# A nanobody against a bacterial DUF1883 protein

The starting design is a 124-residue nanobody, modelled with its CDR3 lying along an exposed strand of a bacterial DUF1883 domain-containing protein and its other CDRs and framework cupping a nearby loop.

Target sequence: MRKSTMNFLHSQFDGGTDSIAEITLDSQANVMLLDETNFRSYQRGSTFRYIGGWAKQSPVRLSPSHHGHWHIVVDLGGYSGQVRAGIRVFQHN

Starting nanobody: QVQLQESGGGLVQAGDSLRLSCAASGRTDNIYSMGWFRQAPGKEREFVAGIWWDDGSTHYADFVKGRFTISRDNVKNTVYLQMNSLKPEDTAVYYCAANVVRRDGPGNEYTRYWGQGTQVTVSS

Modelled complex:
Amino acid sequence: MRKSTMNFLHSQFDGGTDSIAEITLDSQANVMLLDETNFRSYQRGSTFRYIGGWAKQSPVRLSPSHHGHWHIVVDLGGYSGQVRAGIRVFQHN
Amino acid sequence: QVQLQESGGGLVQAGDSLRLSCAASGRTDNIYSMGWFRQAPGKEREFVAGIWWDDGSTHYADFVKGRFTISRDNVKNTVYLQMNSLKPEDTAVYYCAANVVRRDGPGNEYTRYWGQGTQVTVSS
């Protein structure tokens, strides 16, 4: 299975519902949190589940739905193009 | 399920135009976006153009350079690719894709459906 030729931003972290991923955008983009299984499905082009979606405003803040290993993906909804973003992860104890 | 049917491919000469069509049928009420990809022999499938179904916003691959235009008829759930100033390098199988997004618990589910492809051949 092959990905689009577009660049996308990808970061990863371990966390759960007490974690906040903050994404700052310079233009509208698709911002997703995916667990490990769904990130692999995203890479394959299979059906995948995610938290987030198309963002018109910055910053975007997303939290995982459960504890695990999580992937942050910023792309253009699976279409080619350049994406620029800052990504930070905060843990709340 | 969504089914996609492409049409409009063929053999043309360099400089000619072609218009591709792709009609979506089945469970089309959650279409998020539709678009076109292409694959030449020995190359990876690559994005060409896309259109968001909500507002009709479009996005193009850099190599398009204004030669192709994507458009839609959202009543017919059909997307078109107007291809002008065709070059031999545009020879490929062109695939329609439909992206469906549904709410799934606290998040969303994304599924991409593909058509069977339509051959475009541009002779020099």

Numbering runs sequentially along each chain and follows no antibody scheme. All structures and binding effects here come from computer modelling, and none has been measured.

In CDR3, Asn108 and Tyr110 pair backbone to backbone with the target's Tyr50 and Phe48. Asp104 and Glu109 form salt bridges to the target's Arg49, and Thr111 hydrogen-bonds to its Thr47. In the loop, the target's Tyr79 is surrounded by the binder's Phe37, Phe47, Trp52 and His59, with hydrogen bonds from Ser33, Met34 and Asn99. Each mutant is compared with its parent, the best design up to that point.

## W52R and D104F

Trp52 in CDR2 rests against the target's Trp54 and Tyr79, while Asp104 in CDR3 pairs with Arg49. Against the parent, the double mutant is predicted to bind more strongly, and it becomes the new parent.

Arg52 keeps the Trp54 contact despite approaching the target's like-charged Lys56, and the binder's Tyr32 now reaches Trp54 too. Phe104 lies against Arg49 without a salt bridge. Both replacements could form cation–aromatic pairs, but their contributions cannot be separated here.

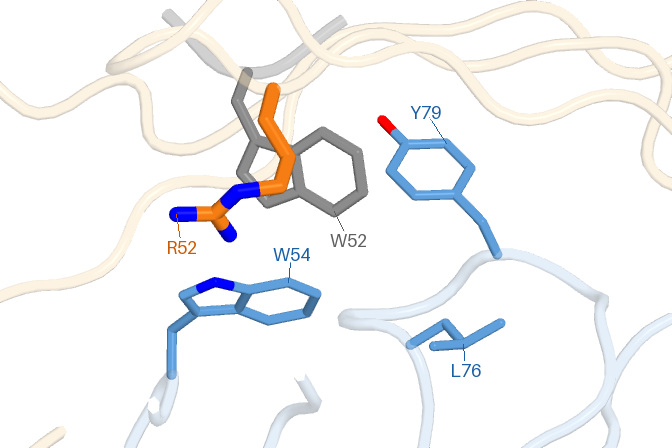
W52R beside the target's Trp54, Leu76 and Tyr79, with the old side chain gray, the new one orange and target residues blue. Throughout, dashed lines are the polar contacts of just the one model drawn; the description keeps to bonds found in a majority of the models.

## D54W and N108Y

The binder's Asp54, in CDR2, forms a salt bridge with the target's Lys56. Asn108, besides pairing with Tyr50, hydrogen-bonds to the backbone of the target's Gly52. This mutant is a weaker predicted binder than the parent.

The new tryptophan meets the target's Trp54, and Tyr108 covers Tyr50 and Gly52, but the salt bridge and the Gly52 bond are gone. Added aromatic surface apparently does not repay those polar interactions.

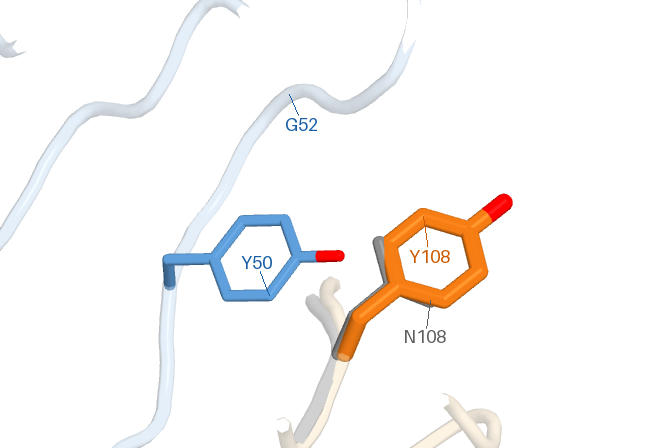
N108Y with the target's Tyr50 and Gly52.

## F104S

Phe104 leans on the target's Arg49. Replacing it with serine leaves the modelled interaction essentially alone, and the parent stays.

Serine still touches Arg49. The ring therefore seems dispensable, which argues against a cation–aromatic pair here as the source of the earlier gain.

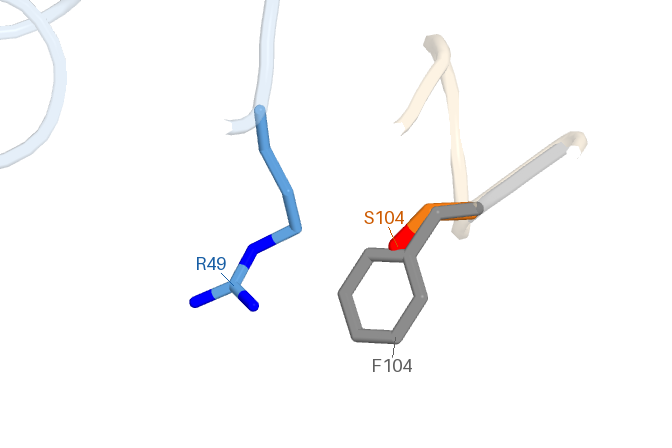
F104S beside the target's Arg49.

## Y110I

Tyr110 contacts the target's Phe48 through both backbone and side chain. Think of Y110I as a large downgrade to predicted binding.

Isoleucine keeps both contacts and adds one with Tyr50, and the binder's Tyr32 gains a hydrogen bond to the target's Asn30, so the contacts do not explain the loss. A β-branched side chain may fit poorly here.

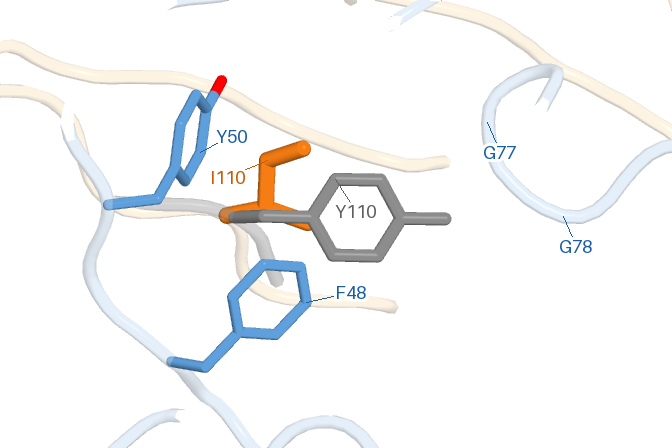
Y110I among the target's Phe48, Tyr50, Gly77 and Gly78.

## H59M and E109I

His59 in CDR2 touches the target's Tyr79, and Glu109 lies across Thr47 and Arg49, forming a salt bridge with the latter. With both replaced, predicted affinity slips.

Met59 adds a contact with the target's Leu76, but Ile109 loses Thr47 and the salt bridge, and the nanobody settles differently. Leaving Arg49 without an acidic partner is a plausible cost, though the methionine may share the blame.

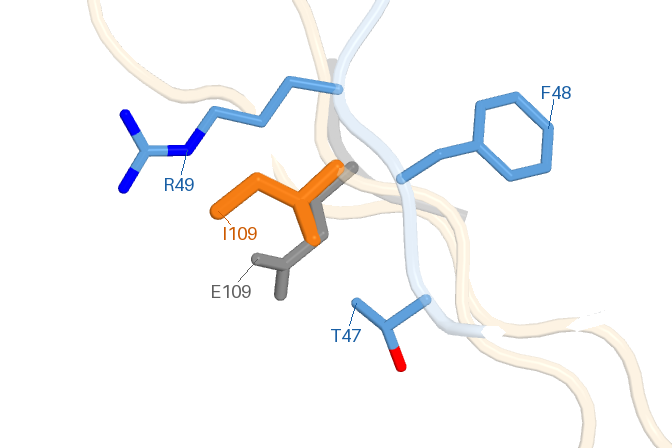
E109I with the target's Thr47, Phe48 and Arg49.

## S33R

Ser33 in CDR1 sits against the target's Tyr79 and hydrogen-bonds to it. Relative to the parent, S33R comes out weaker in the prediction.

Arginine still touches Tyr79 but bonds instead to the backbone of Gly77, and the binder's Tyr32 leaves the target's Trp54. A small polar residue probably suits this crowded spot better.

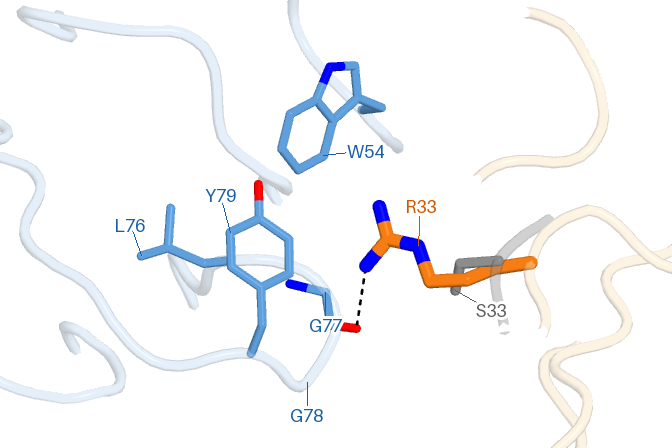
S33R near the target's Trp54, Leu76, Gly77, Gly78 and Tyr79.

## R52G and D54V

In CDR2, Arg52 lies against the target's Trp54, and Asp54 pairs with Lys56. Set against the parent, this mutant is expected to bind more weakly.

Glycine only grazes Tyr79, valine finds no lasting partner, and the binder's Tyr32 also loses Trp54. Removing the like-charge approach to Lys56 does not seem to offset the lost packing and salt bridge.

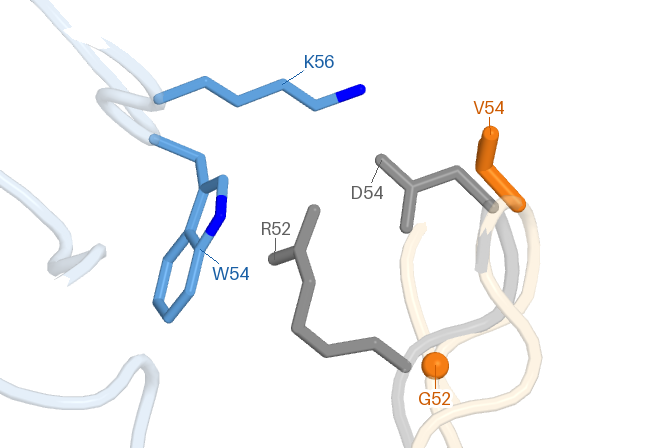
R52G and D54V facing the target's Trp54 and Lys56.

## Y32L and Y110Q

Tyr32 in CDR1 contacts the target's Trp54, and Tyr110 sits on Phe48. Together these replacements leave predicted binding about where it was, so neither is kept.

Leu32 just brushes the target's Gly77, while Gln110 retains the backbone pairing and the Phe48 contact. The binder's Ser33 gains a bond to Gly77, and its Gly35 and Phe37 engage Tyr79. Position 110 can evidently do without a ring in this setting, although those gains may hide a cost.

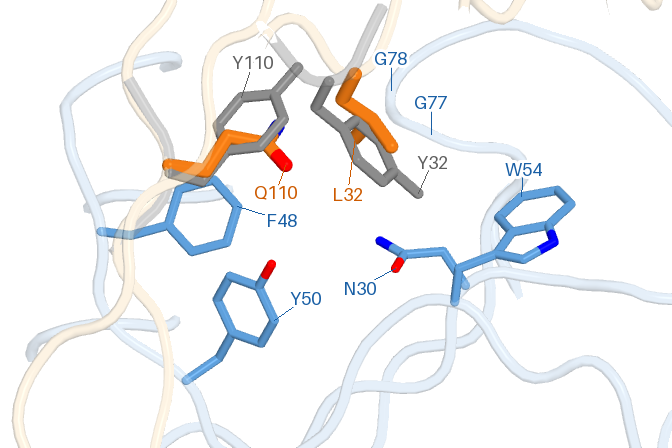
Y110Q and Y32L with the target's Asn30, Phe48, Tyr50, Trp54, Gly77 and Gly78.

## Y32D and R52W

The binder's Tyr32 and Arg52 both touch the target's Trp54. The pair of replacements is neutral for modelled binding, and the parent is retained.

Asp32 makes no persistent contact, while Trp52 again spans Trp54 and Tyr79. Either both changes matter little or their effects cancel.

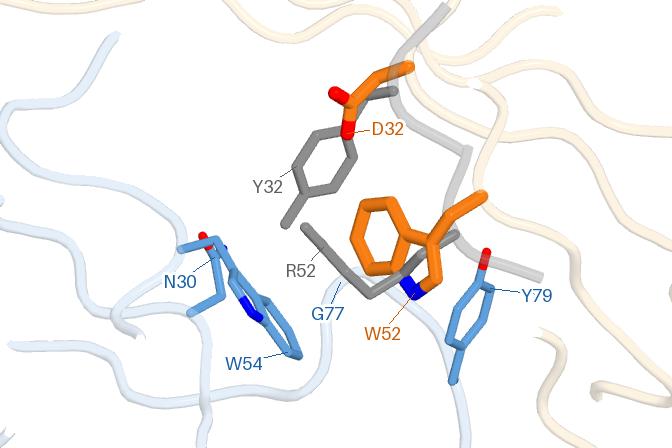
R52W and Y32D with the target's Asn30, Trp54, Gly77 and Tyr79.

## R52F and N108D

Arg52 rests on the target's Trp54, and Asn108 engages Tyr50 and the Gly52 backbone. Where these replacements are made, computed affinity falls.

Phe52 reaches Trp54 and Tyr79, though the binder's Tyr32 loses Trp54. Asp108 keeps the Tyr50 pairing but drops the Gly52 bond. Aspartate lacks asparagine's side-chain hydrogen-bond donor, which could explain the loss, but the phenylalanine cannot be excluded.

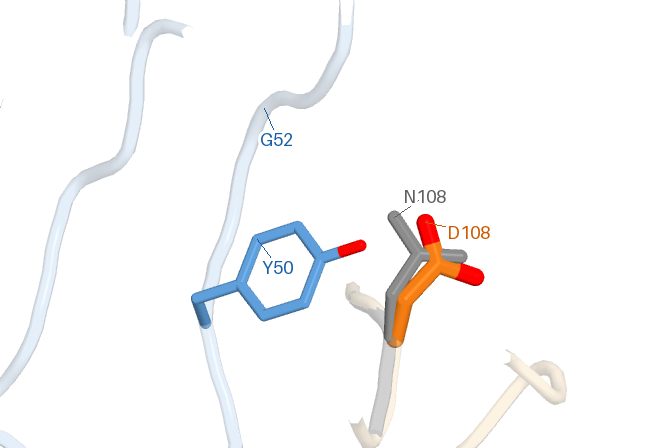
N108D beside the target's Tyr50 and Gly52.

## Y110W and R112K

Tyr110 sits on the target's Phe48, and Arg112 in CDR3 hydrogen-bonds to the backbone of Gly78. Against the parent, predicted binding is stronger, and both replacements are carried forward.

Trp110 preserves the backbone pairing and spreads across Phe48, Tyr50 and Gly77, linking the target's strand and loop. Lys112 gives up the hydrogen bond and only skims Gly45 and Gly78. The broad indole is the likelier contributor, though it is not tested alone.

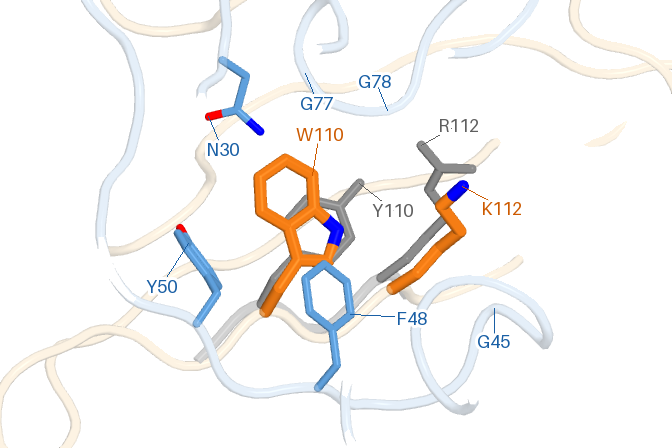
Y110W and R112K with the target's Asn30, Gly45, Phe48, Tyr50, Gly77 and Gly78.

## G35D and V101P

Gly35 in CDR1 has no consistent target contact, and Val101 in CDR3 lightly touches the target's Tyr50. This mutant is a far weaker predicted binder than the parent.

The model cannot place it reliably, so there are no new contacts to interpret. Aspartate might crowd the Tyr79 pocket with a buried charge, or proline might distort CDR3.

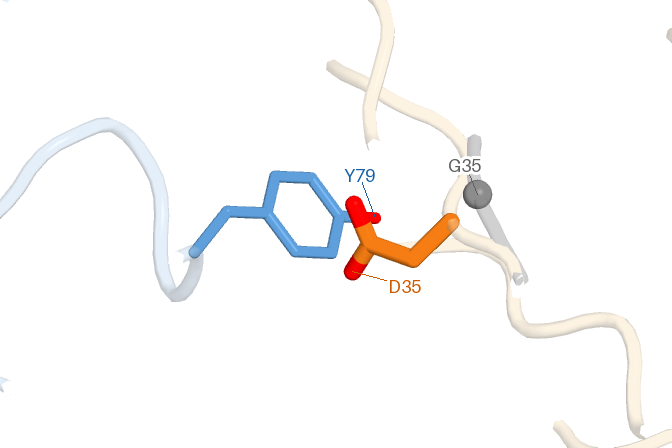
G35D near the target's Tyr79, with the mutant superimposed on the parent's pose.

## N108E and W110K

Asn108 bonds to the target's Tyr50 and Gly52, while Trp110 covers Phe48, Tyr50 and Gly77. Replacing both greatly weakens the modelled interaction.

The backbone pairings survive, but the nanobody shifts. Glu108 trades the Gly52 bond for another to Tyr50, and Lys110 retains only Phe48. Two charges are probably a poor match for this aromatic surface.

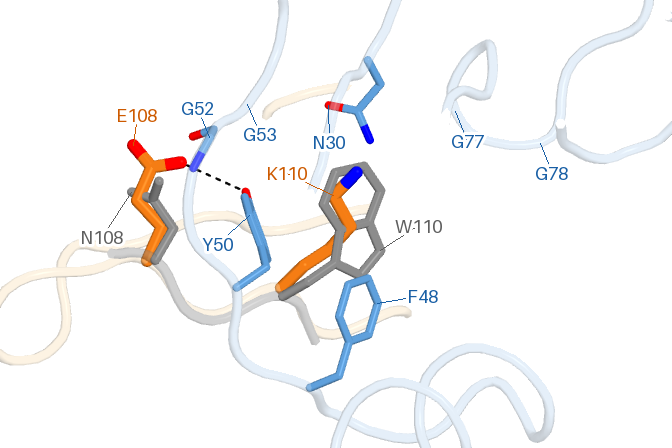
W110K and N108E with the target's Asn30, Phe48, Tyr50, Gly52, Gly53, Gly77 and Gly78.

## P106T

Pro106 in CDR3 makes glancing contact with the target's Ser65. Think of P106T as neutral for predicted binding, so the parent stands.

Threonine has no regular partner on the target, suggesting that this peripheral contact contributes little.

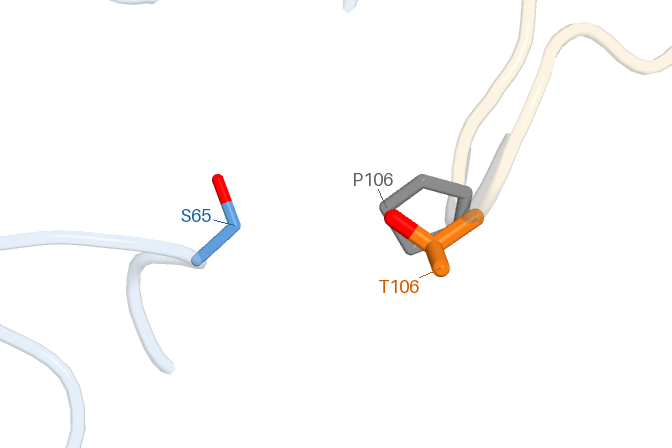
P106T near the target's Ser65.

## I51T and D55Y

In CDR2, Ile51 and Asp55 only brush the target's Tyr79 and Gln28, respectively. With these replacements, expected affinity drops.

Thr51 gains a backbone hydrogen bond to Tyr79, and Tyr55 lies against Lys56 and bonds to it. However, the binder's Tyr32 loses Trp54 and its Ser33 no longer packs against Tyr79. Those losses, or the removal of an acid near Lys56, may outweigh the new bonds.

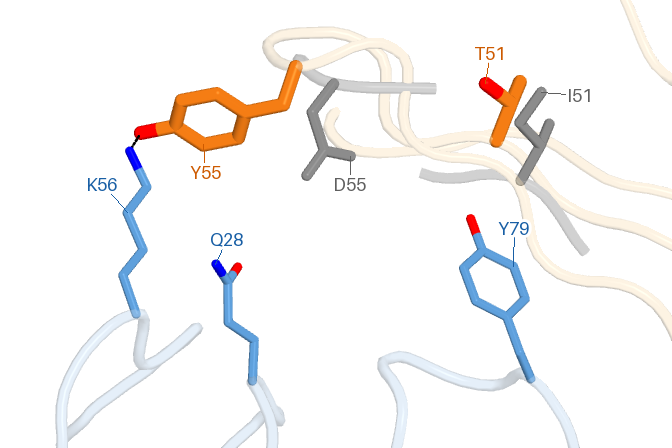
D55Y and I51T with the target's Gln28, Lys56 and Tyr79.

## F104D and W110Y

Phe104 touches the target's Arg49, and Trp110 spans Phe48, Tyr50 and Gly77. Both return here to their starting identities. Compared with the parent, predicted binding is far weaker.

No dependable binding pose emerges, so contacts offer no explanation. Since serine is tolerated at 104, losing the tryptophan or regaining the aspartate seems more relevant than losing phenylalanine. Both restored residues dock in the starting design, so context probably matters too.

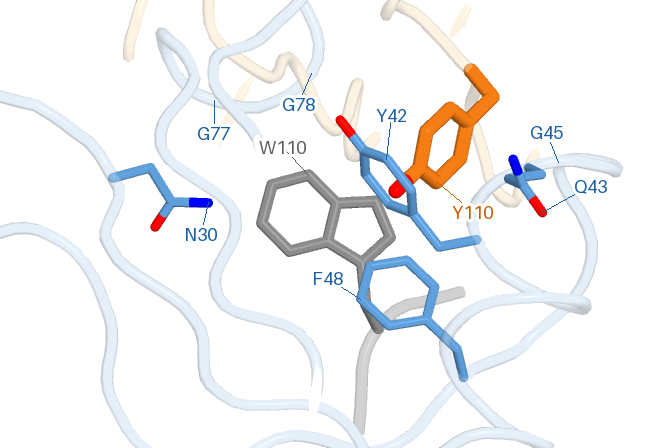
W110Y with the target's Asn30, Tyr42, Gln43, Gly45, Phe48, Gly77 and Gly78, the mutant superimposed on the parent's pose.

## Y32D

Tyr32 in the current parent contacts the target's Trp54 and Gly77. The mutant is a stronger predicted binder than the parent, and it is kept.

Asp32 has no stable contact of its own, so the benefit looks indirect. The binder's Asp55 gains a salt bridge to Lys56 and its Asn99 bonds to the Gly77 backbone, while Ser33 loses its packing against Tyr79. Removing the ring may let neighbouring loops settle better. The earlier neutral result with Y32D could reflect the accompanying R52W or the different parent.

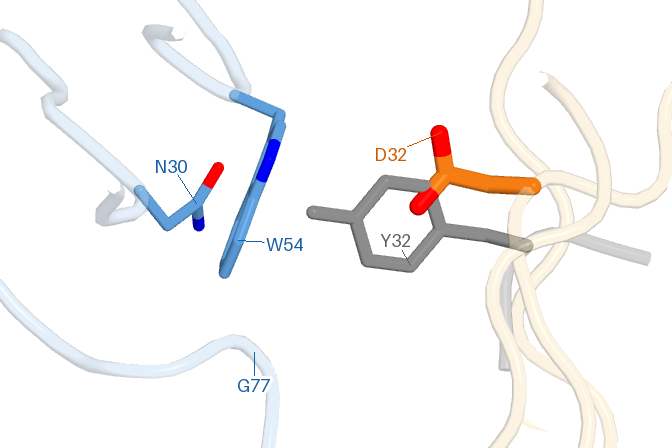
Y32D near the target's Asn30, Trp54 and Gly77.

## The resulting design and the target's preferences

The best design carries Y32D, W52R, D104F, Y110W and R112K. It is predicted to bind far better than the start, with a confidently modelled interface.

Final nanobody: QVQLQESGGGLVQAGDSLRLSCAASGRTDNIDSMGWFRQAPGKEREFVAGIRWDDGSTHYADFVKGRFTISRDNVKNTVYLQMNSLKPEDTAVYYCAANVVRRFGPGNEWTKYWGQGTQVTVSS

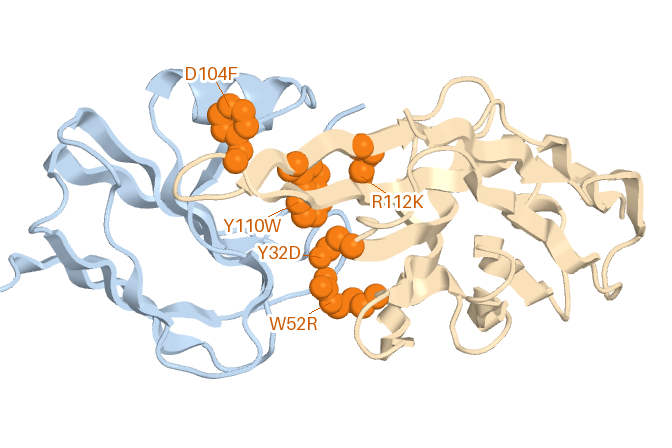
The whole final complex, with the target pale blue, the binder pale orange and side chains that differ from the start as orange spheres.

The predictions favor a CDR3 that pairs with the target's Phe48–Tyr50 strand. On the binder, that means asparagine at 108 to reach the Gly52 backbone, glutamate at 109 for Arg49, and a broad tryptophan at 110, with Thr111 bonding to Thr47. Most of these preferences rest on paired replacements. Position 104 accepts phenylalanine or serine, and 106 accepts proline or threonine.

Around the target's Trp54 and Tyr79, the models favor packing from the binder's Phe47, His59 and a large residue at 52, together with a small side chain at 33. Acids at binder positions 54 and 55 complement Lys56, and aspartate at 32 does better than tyrosine in the final setting.

The changes to avoid, by these predictions, are isoleucine at 110, arginine at 33, and the combinations N108E with W110K, G35D with V101P, and F104D with W110Y. Mutants that give up the Gly52 hydrogen bond, or the salt bridge from Asp54 or Glu109, also consistently fare worse, even when they add hydrophobic contact.